# Editing an antibody against a biotin/lipoyl-binding protein

The target is a biotin/lipoyl-binding protein from a Bacillota bacterium: MTLYKVTIEDRVYEVKVEEIETKGAVKTEAVTKETPKTSATQTETVDGTPVPAPLAGTVLSVKVKVGDKVSAGDVLLSLEALKLENEIVSPVAGTVAQIVSTGESVAANQVIAIIN

The starting antibody Fv, numbered sequentially along each chain: VH: EVQLQESGPSLVKPSQTLSLTCSVTGDGKFGALDSWIRKFPGNKLEYMGYIFYSFSAYYHPSLKSRISITRDTSKNQYYLQLNSVTTEDTATYYCARGQLYYWGQGTSVTVSS VL: DIVLTQSPATLSVTPGDSVSLSCRASQSIYNDIHWYQQKSHESPRLLIKYTKTLKSGIPSRFSGSGSGTDFTLSINSVETEDFGMYFCQQRYSTNSTFGGGTKLEIK

Modelled complex:
Amino acid sequence: MTLYKVTIEDRVYEVKVEEIETKGAVKTEAVTKETPKTSATQTETVDGTPVPAPLAGTVLSVKVKVGDKVSAGDVLLSLEALKLENEIVSPVAGTVAQIVSTGESVAANQVIAIIN
Amino acid sequence: EVQLQESGPSLVKPSQTLSLTCSVTGDGKFGALDSWIRKFPGNKLEYMGYIFYSFSAYYHPSLKSRISITRDTSKNQYYLQLNSVTTEDTATYYCARGQLYYWGQGTSVTVSS
Amino acid sequence: DIVLTQSPATLSVTPGDSVSLSCRASQSIYNDIHWYQQKSHESPRLLIKYTKTLKSGIPSRFSGSGSGTDFTLSINSVETEDFGMYFCQQRYSTNSTFGGGTKLEIK
Repeated sequence: MTLYKVTIEDRVYEVKVEEIETKGAVKTEAVTKETPKTSATQTETVDGTPVPAPLAGTVLSVKVKVGDKVSAGDVLLSLEALKLENEIVSPVAGTVAQIVSTGESVAANQVIAIIN
Repeated sequence: EVQLQESGPSLVKPSQTLSLTCSVTGDGKFGALDSWIRKFPGNKLEYMGYIFYSFSAYYHPSLKSRISITRDTSKNQYYLQLNSVTTEDTATYYCARGQLYYWGQGTSVTVSS
Repeated sequence: DIVLTQSPATLSVTPGDSVSLSCRASQSIYNDIHWYQQKSHESPRLLIKYTKTLKSGIPSRFSGSGSGTDFTLSINSVETEDFGMYFCQQRYSTNSTFGGGTKLEIK
């Protein structure tokens, strides 16, 4: 699962075959350049704000489930990186649409949750 | 022991850009959500916006056309830029981290000719 | 925008009194209300998150209650250091908003 928002490189984050839409409307005063470089490899359409991993690591625990309501700053999961536990929070308020599972390895900038 | 300190000008002329810096010390973690809040004369608080790591920023709808929040993680600093200020932007500006768990001491900014 | 209406605007009490401060939301925000205190010449400080969870180090005389649209901050036996402004905040929407505040002052 690949999750991130905003400046989407040649990597995927809830990628559409077509254009990815984000909650960048909050910051889309044409300033944020939320026009991502969409990876053509993902055919699933997933609406919402992608949550990218700030660092690579292994998912230690998932604190929420699909369907849960979260606010900006609520903890979604914890990652282990270099033997340190890192809590990863939601950037926005919304409903958890997707989230990675405990035990998964994630790369930096990989999308680990989608909040819609 | 986390400490936040605002810095920048205390007086800005109308139509200019207000630029403020928040310096954070005592915290070795990445700042997940770093915020700017202002308090107007009359004690009204406004949540101006926040930045999520170095990925994205989120702004109050009334400010979207003229606000920018950015970060330099190597310095553990983040910044507010507010363009085209008017006297209505006179306020005390606070930076905060952790969804307003930690607050700076505030810096008073007057917009006046 | 989710509007938070705090009442009363000012509350004058004697130390030792118990008080309740109201915050009403323009729509249901479930339990997503957070309370801050700001004393004169100080920055705001977080007291309570998610309606009733006290931040570490906040005296137990502070408590919160409510749900949906009606929320209350209670102070049992007000102490002299408790006088100042109290604000509520919602984070239910990404566009977070504050109430207008209640001033707690000495009678």

All structures and binding outcomes here are predictions, with no experimental measurements behind them.

## Step 1: heavy-chain F52L, light-chain D32G

Heavy-chain F52 rests against target V51, V89 and P91, and light-chain D32 hydrogen-bonds to target S71. Should this variant bind worse than the template, here the starting design?

Yes, far worse in the prediction, and the template stays. No reliable complex emerges. Losing an aromatic face, a polar contact or both may be responsible.

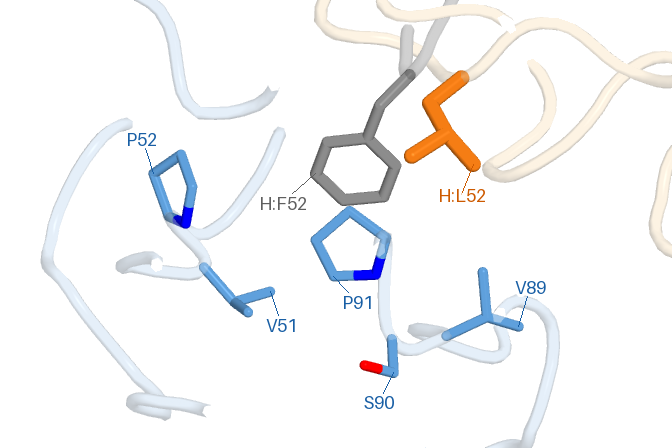
Heavy-chain F52L beside target V51, V89 and P91, with the old side chain gray, the new one orange and target residues blue. The close-ups each come from a single predicted structure, whose polar contacts are dashed; some don't hold up in repeat predictions, and the text doesn't count them.

## Step 2: heavy-chain F55Y/Y59S, light-chain Y50R

Heavy-chain F55 covers target P52, A53 and P54, while heavy-chain Y59 has no lasting contact. Light-chain Y50 hydrogen-bonds to target D74. Could these edits tighten the hold?

No, the predicted hold is much looser, so they are dropped. Arginine might seem a natural partner for D74, but there is no dependable structure to show whether they pair.

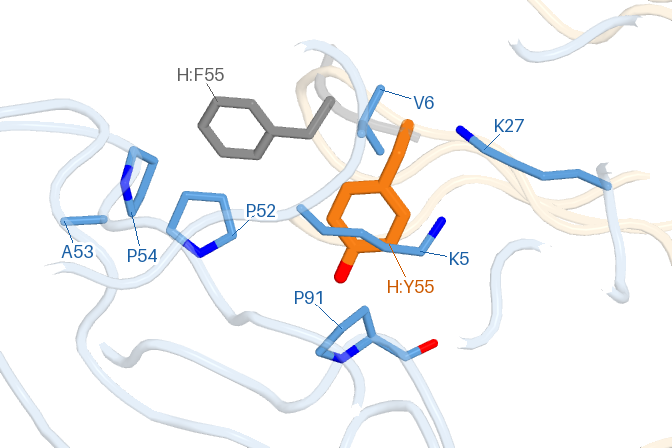
Heavy-chain F55Y with target P52, A53 and P54.

## Step 3: heavy-chain F52Y/Q99W, light-chain D32K

Heavy-chain F52 lies on target V51, V89 and P91, and heavy-chain Q99 touches target A72 and bonds to its backbone. Light-chain D32 bonds to target S71. Is binding compromised?

No, predicted binding is about the same, and the template stands. Y52 bonds to the V89 backbone, W99 keeps the A72 bond, and K32 forms a salt bridge with target D74. The binder shifts, however, and light-chain R91 and Y92 lose hydrogen bonds, perhaps offsetting the gains.

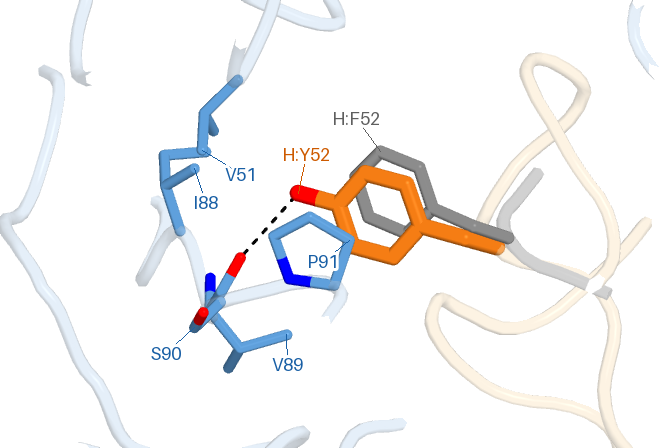
Heavy-chain F52Y with target V89, S90 and P91.

## Step 4: heavy-chain Q99Y, light-chain R91N

Both original residues hydrogen-bond to the backbone of target A72. Does the binder become less sticky?

Yes, it is predicted to be far less sticky, and the variant is discarded. No convincing complex forms. Since position 99 accommodated tryptophan in step 3, bulk alone is an unlikely explanation; disturbing both A72 partners together may matter.

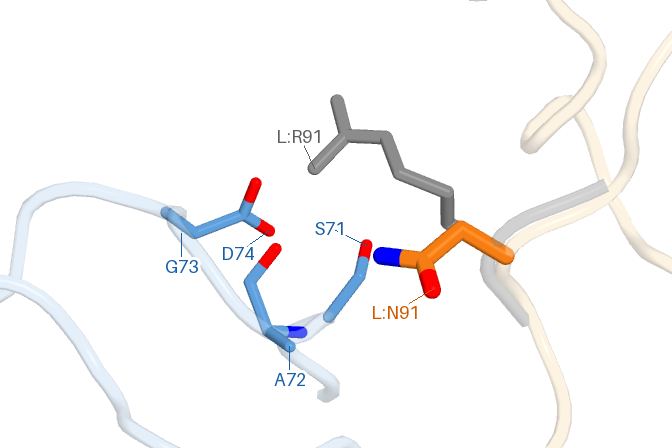
Light-chain R91N with target S71, A72, G73 and D74.

## Step 5: heavy-chain Y50K, light-chain T94Q

Heavy-chain Y50 lies against target P91 and bonds to its backbone, while light-chain T94 bonds to the backbone of target A93. What happens to engagement?

It probably weakens, so the template is retained. The binder docks differently, with K50 forming a salt bridge to target E87 and Q94 touching target V75. The new charge pair apparently cannot replace the original grip on this loop.

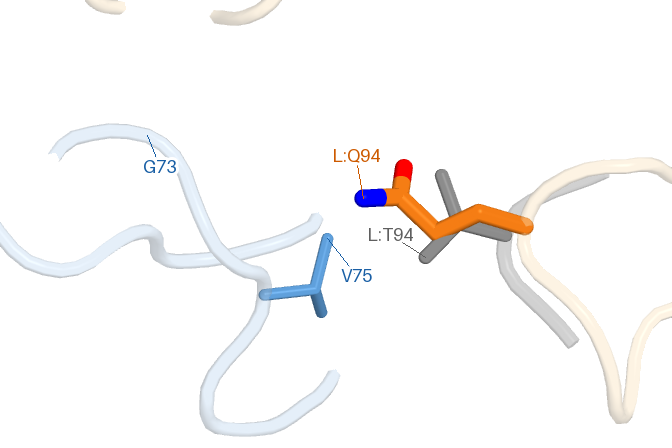
Light-chain T94Q with target G73 and V75.

## Step 6: heavy-chain F52Y/G98N

Heavy-chain F52 contacts target V51, V89 and P91; heavy-chain G98 has no persistent partner. Is binding tighter, looser or the same?

Tighter, by prediction, and this becomes the template. Y52 lies along target V89, S90 and P91 and bonds to the V89 backbone, while N98 makes no steady contact. Tyrosine plausibly helps by keeping the ring and adding a hydroxyl, though N98 could contribute indirectly.

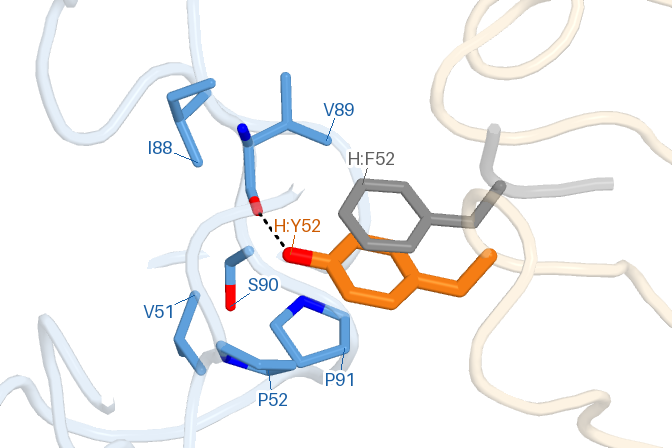
Heavy-chain F52Y with target V51, V89, S90 and P91.

## Step 7: heavy-chain Y58F, light-chain D32K

Heavy-chain Y58 sits against target P91 and V92, and light-chain D32 bonds to target S71. Should the variant bind worse than the template?

No, it is expected to bind about equally, and it is not adopted. F58 preserves both contacts, suggesting the hydroxyl is dispensable. K32 reaches target D74 and the backbone of target K69. Light-chain Y30 gains contact with K69 while light-chain Y92 loses it, possibly an even trade.

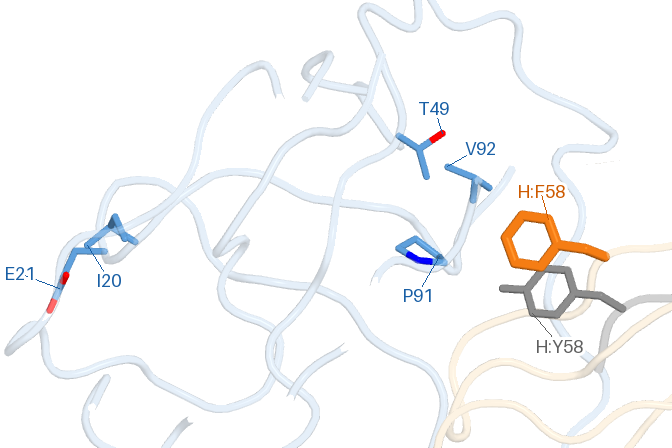
Heavy-chain Y58F with target P91 and V92.

## Step 8: heavy-chain S56I/Y58P

Heavy-chain S56 only grazes target A25 and V26, while heavy-chain Y58 covers target P91 and V92. Could this pair give a tighter hold?

No, the computed hold is far looser, and the template stays. The binder finds no trustworthy placement. Unlike phenylalanine, proline removes the aromatic ring and constrains the backbone, though I56 may share the blame.

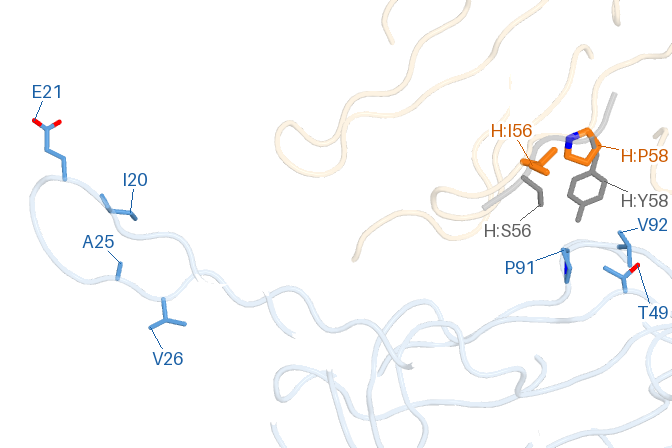
Heavy-chain S56I/Y58P with target A25, V26, P91 and V92.

## Step 9: heavy-chain S56P/Y59S, light-chain D32R

Heavy-chain S56 brushes target A25 and V26, heavy-chain Y59 has no steady partner, and light-chain D32 bonds to target S71. Do these edits compromise binding?

Yes, predicted binding suffers greatly, so none is kept. R32 gains a salt bridge to target D74, but heavy-chain L33, Y52 and Y53 lose contacts with target A72, S90 and E87, respectively. P56 and S59 make no stable contact and may distort the CDR-H2 loop.

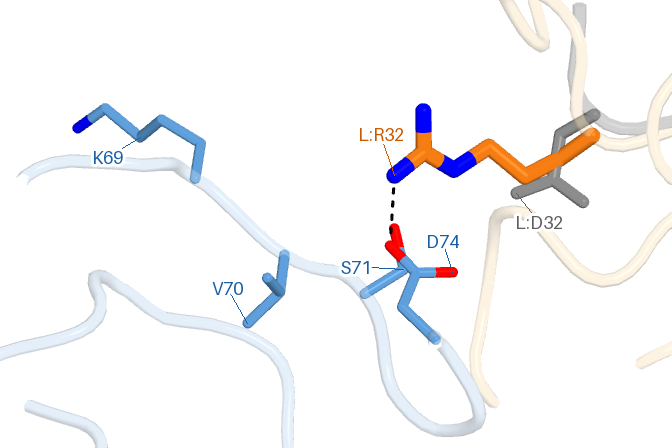
Light-chain D32R with target K69, S71 and D74.

## Step 10: light-chain N31D/D32K/Y92D

Light-chain N31 has no regular contact, and light-chain D32 bonds to target S71. Light-chain Y92 leans on target K69 and bonds to it through its own backbone. Does the binder become less sticky?

No, it is predicted to be stickier and becomes the template. D92 forms a salt bridge with K69, K32 bonds to that residue's backbone, and light-chain Y30 settles against it. D31 has no steady partner. Earlier variants with K32 were neutral, so the new charge pair is a plausible contributor, although no step isolates it.

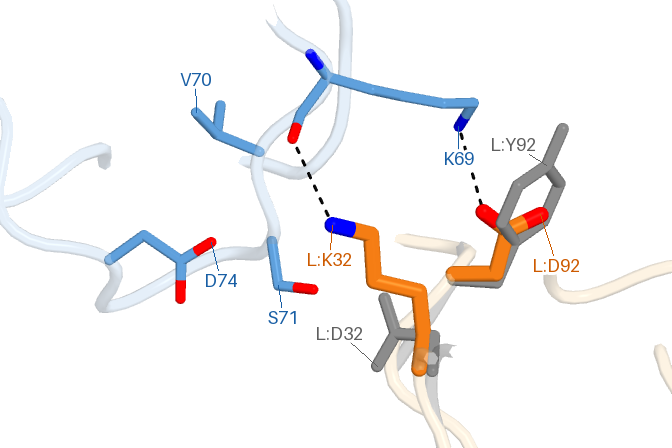
Light-chain D32K/Y92D with target K69, S71 and D74.

## Step 11: heavy-chain Y52F, light-chain K32E/T94W

Heavy-chain Y52 spans target V89 to P91 and bonds to the V89 backbone. Light-chain K32 and T94 bond to the backbones of target K69 and A93, respectively, and T94 also touches target V92. How does engagement change?

It is probably much weaker, and the template remains. No credible complex is found. The starting design docks with F52, so that reversion alone seems insufficient; E32 may be repelled by target D74, or W94 may be too bulky.

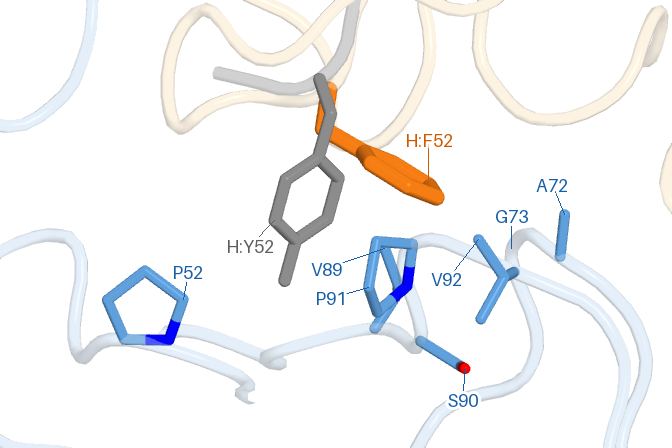
Heavy-chain Y52F with target V89, S90 and P91.

## Step 12: heavy-chain A57T/Y59D, light-chain Y50F

Heavy-chain A57 and Y59 have no lasting target contacts, while light-chain Y50 bonds to target D74. Tighter, looser or the same?

Much looser in the prediction, so the edits are dropped. Lacking the hydroxyl, F50 only skims D74. T57 grazes target T7, and D59 has no steady partner. The lost bond may matter, but every variant replacing Y59 also fares badly, hinting at a structural role.

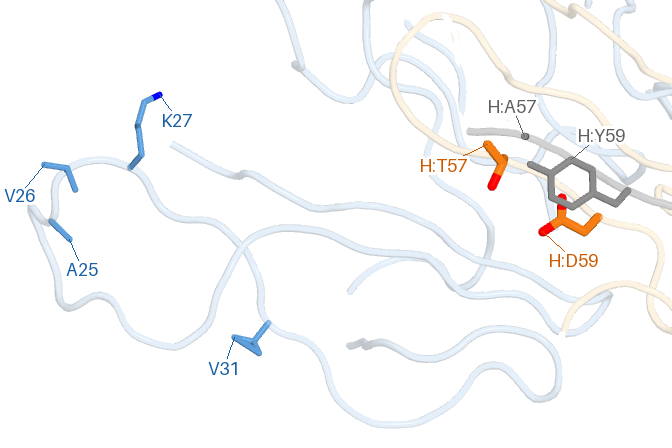
Heavy-chain A57T/Y59D with target A25, V26 and K27.

## Step 13: light-chain R91K/D92N

Light-chain R91 bonds through its backbone to target S71, and light-chain D92 pairs with target K69. Should this variant bind worse than the template?

Yes, it is expected to bind worse and is set aside. K91 keeps the backbone bond, but neutral N92 loses the salt bridge, which supports a role for that charge. The binder also shifts, breaking hydrogen bonds from heavy-chain Y53 and Q99 to the target.

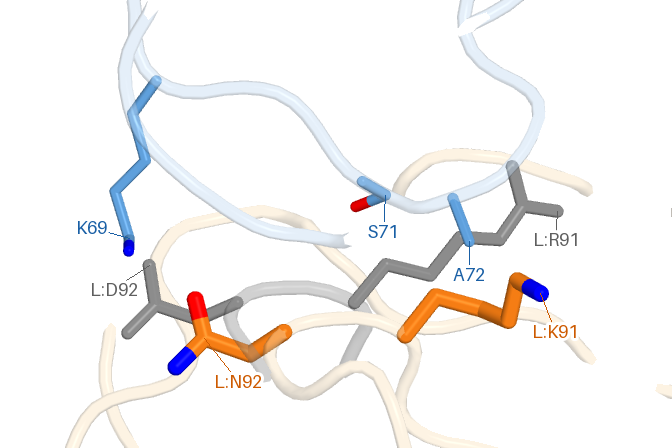
Light-chain R91K/D92N with target K69, S71 and A72.

## Step 14: heavy-chain Y53K, light-chain Y30S

Heavy-chain Y53 rests on target P54 and bonds to the backbone of target E87. Light-chain Y30 lies against target K69. Could these edits tighten the hold?

No, the modelled hold is far looser, and the template stays. K53 hardly reaches P54, S30 loses K69, and heavy-chain F55 leaves target P52 to P54. The two rings probably offer packing surfaces that lysine and serine cannot match.

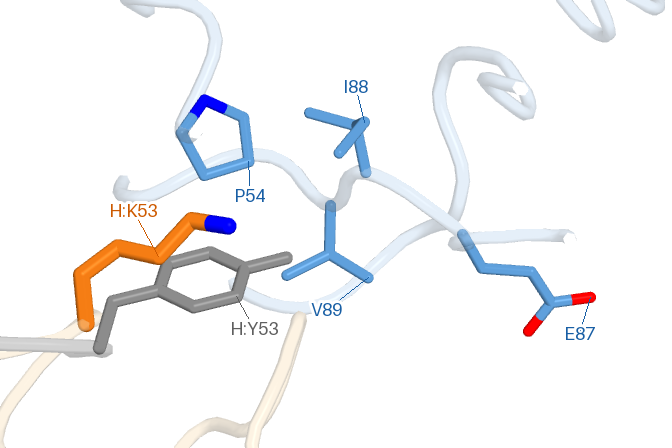
Heavy-chain Y53K with target P54, E87 and V89.

## Step 15: heavy-chain G28S/F30T

Heavy-chain G28 has no steady contact, and heavy-chain F30 touches target L55. Is binding compromised?

No, predicted binding strengthens, and both edits are kept. Neither new residue holds onto the target, and heavy-chain Q99 loses its packing against target A72. The contacts do not explain the gain; a change in CDR-H1 shape is one possibility.

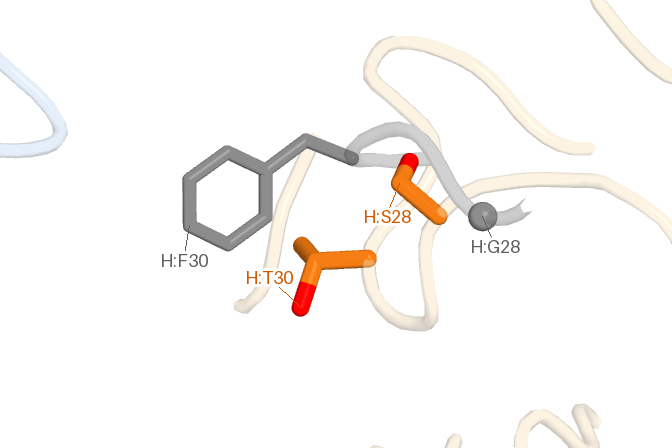
Heavy-chain G28S/F30T, with no target residue near enough to draw.

## What this target wants

The best design combines heavy-chain G28S/F30T/F52Y/G98N with light-chain N31D/D32K/Y92D and is predicted to bind far better than the starting antibody.

Its sequence: VH: EVQLQESGPSLVKPSQTLSLTCSVTGDSKTGALDSWIRKFPGNKLEYMGYIYYSFSAYYHPSLKSRISITRDTSKNQYYLQLNSVTTEDTATYYCARNQLYYWGQGTSVTVSS VL: DIVLTQSPATLSVTPGDSVSLSCRASQSIYDKIHWYQQKSHESPRLLIKYTKTLKSGIPSRFSGSGSGTDFTLSINSVETEDFGMYFCQQRDSTNSTFGGGTKLEIK

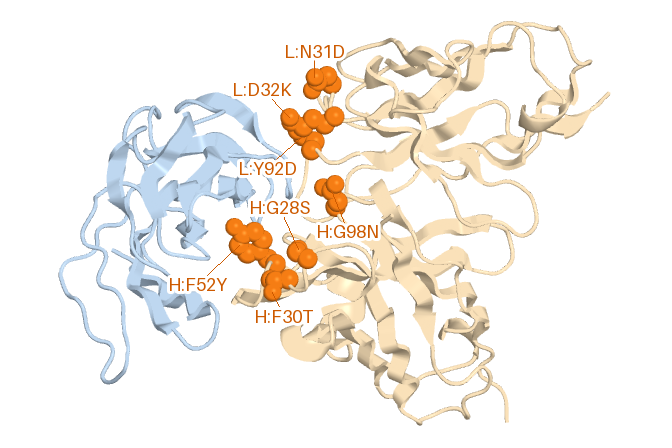
The final complex, with the target pale blue, the binder pale orange and changed side chains as orange spheres.

The predictions favor aromatic heavy-chain residues over the target's prolines: Y53 and F55 around P54, and Y52 and Y58 around P91. Tyrosines at heavy-chain 50, 52 and 53 also bond to exposed target backbone, whereas phenylalanine appears sufficient at 58.

On the light chain, they favor Y30, K32 and acidic D92 around target K69, a hydroxyl-bearing Y50 for target D74, and compact T94 beside target V92 and A93. Heavy-chain L33 and Q99, with light-chain R91, hold the target's S71 to G73 loop.

They disfavor variants that strip away the CDR-H2 rings, put proline into that loop or replace heavy-chain Y59, though these edits always come with others. A new salt bridge appears worthwhile only when the surrounding packing and backbone bonds largely survive.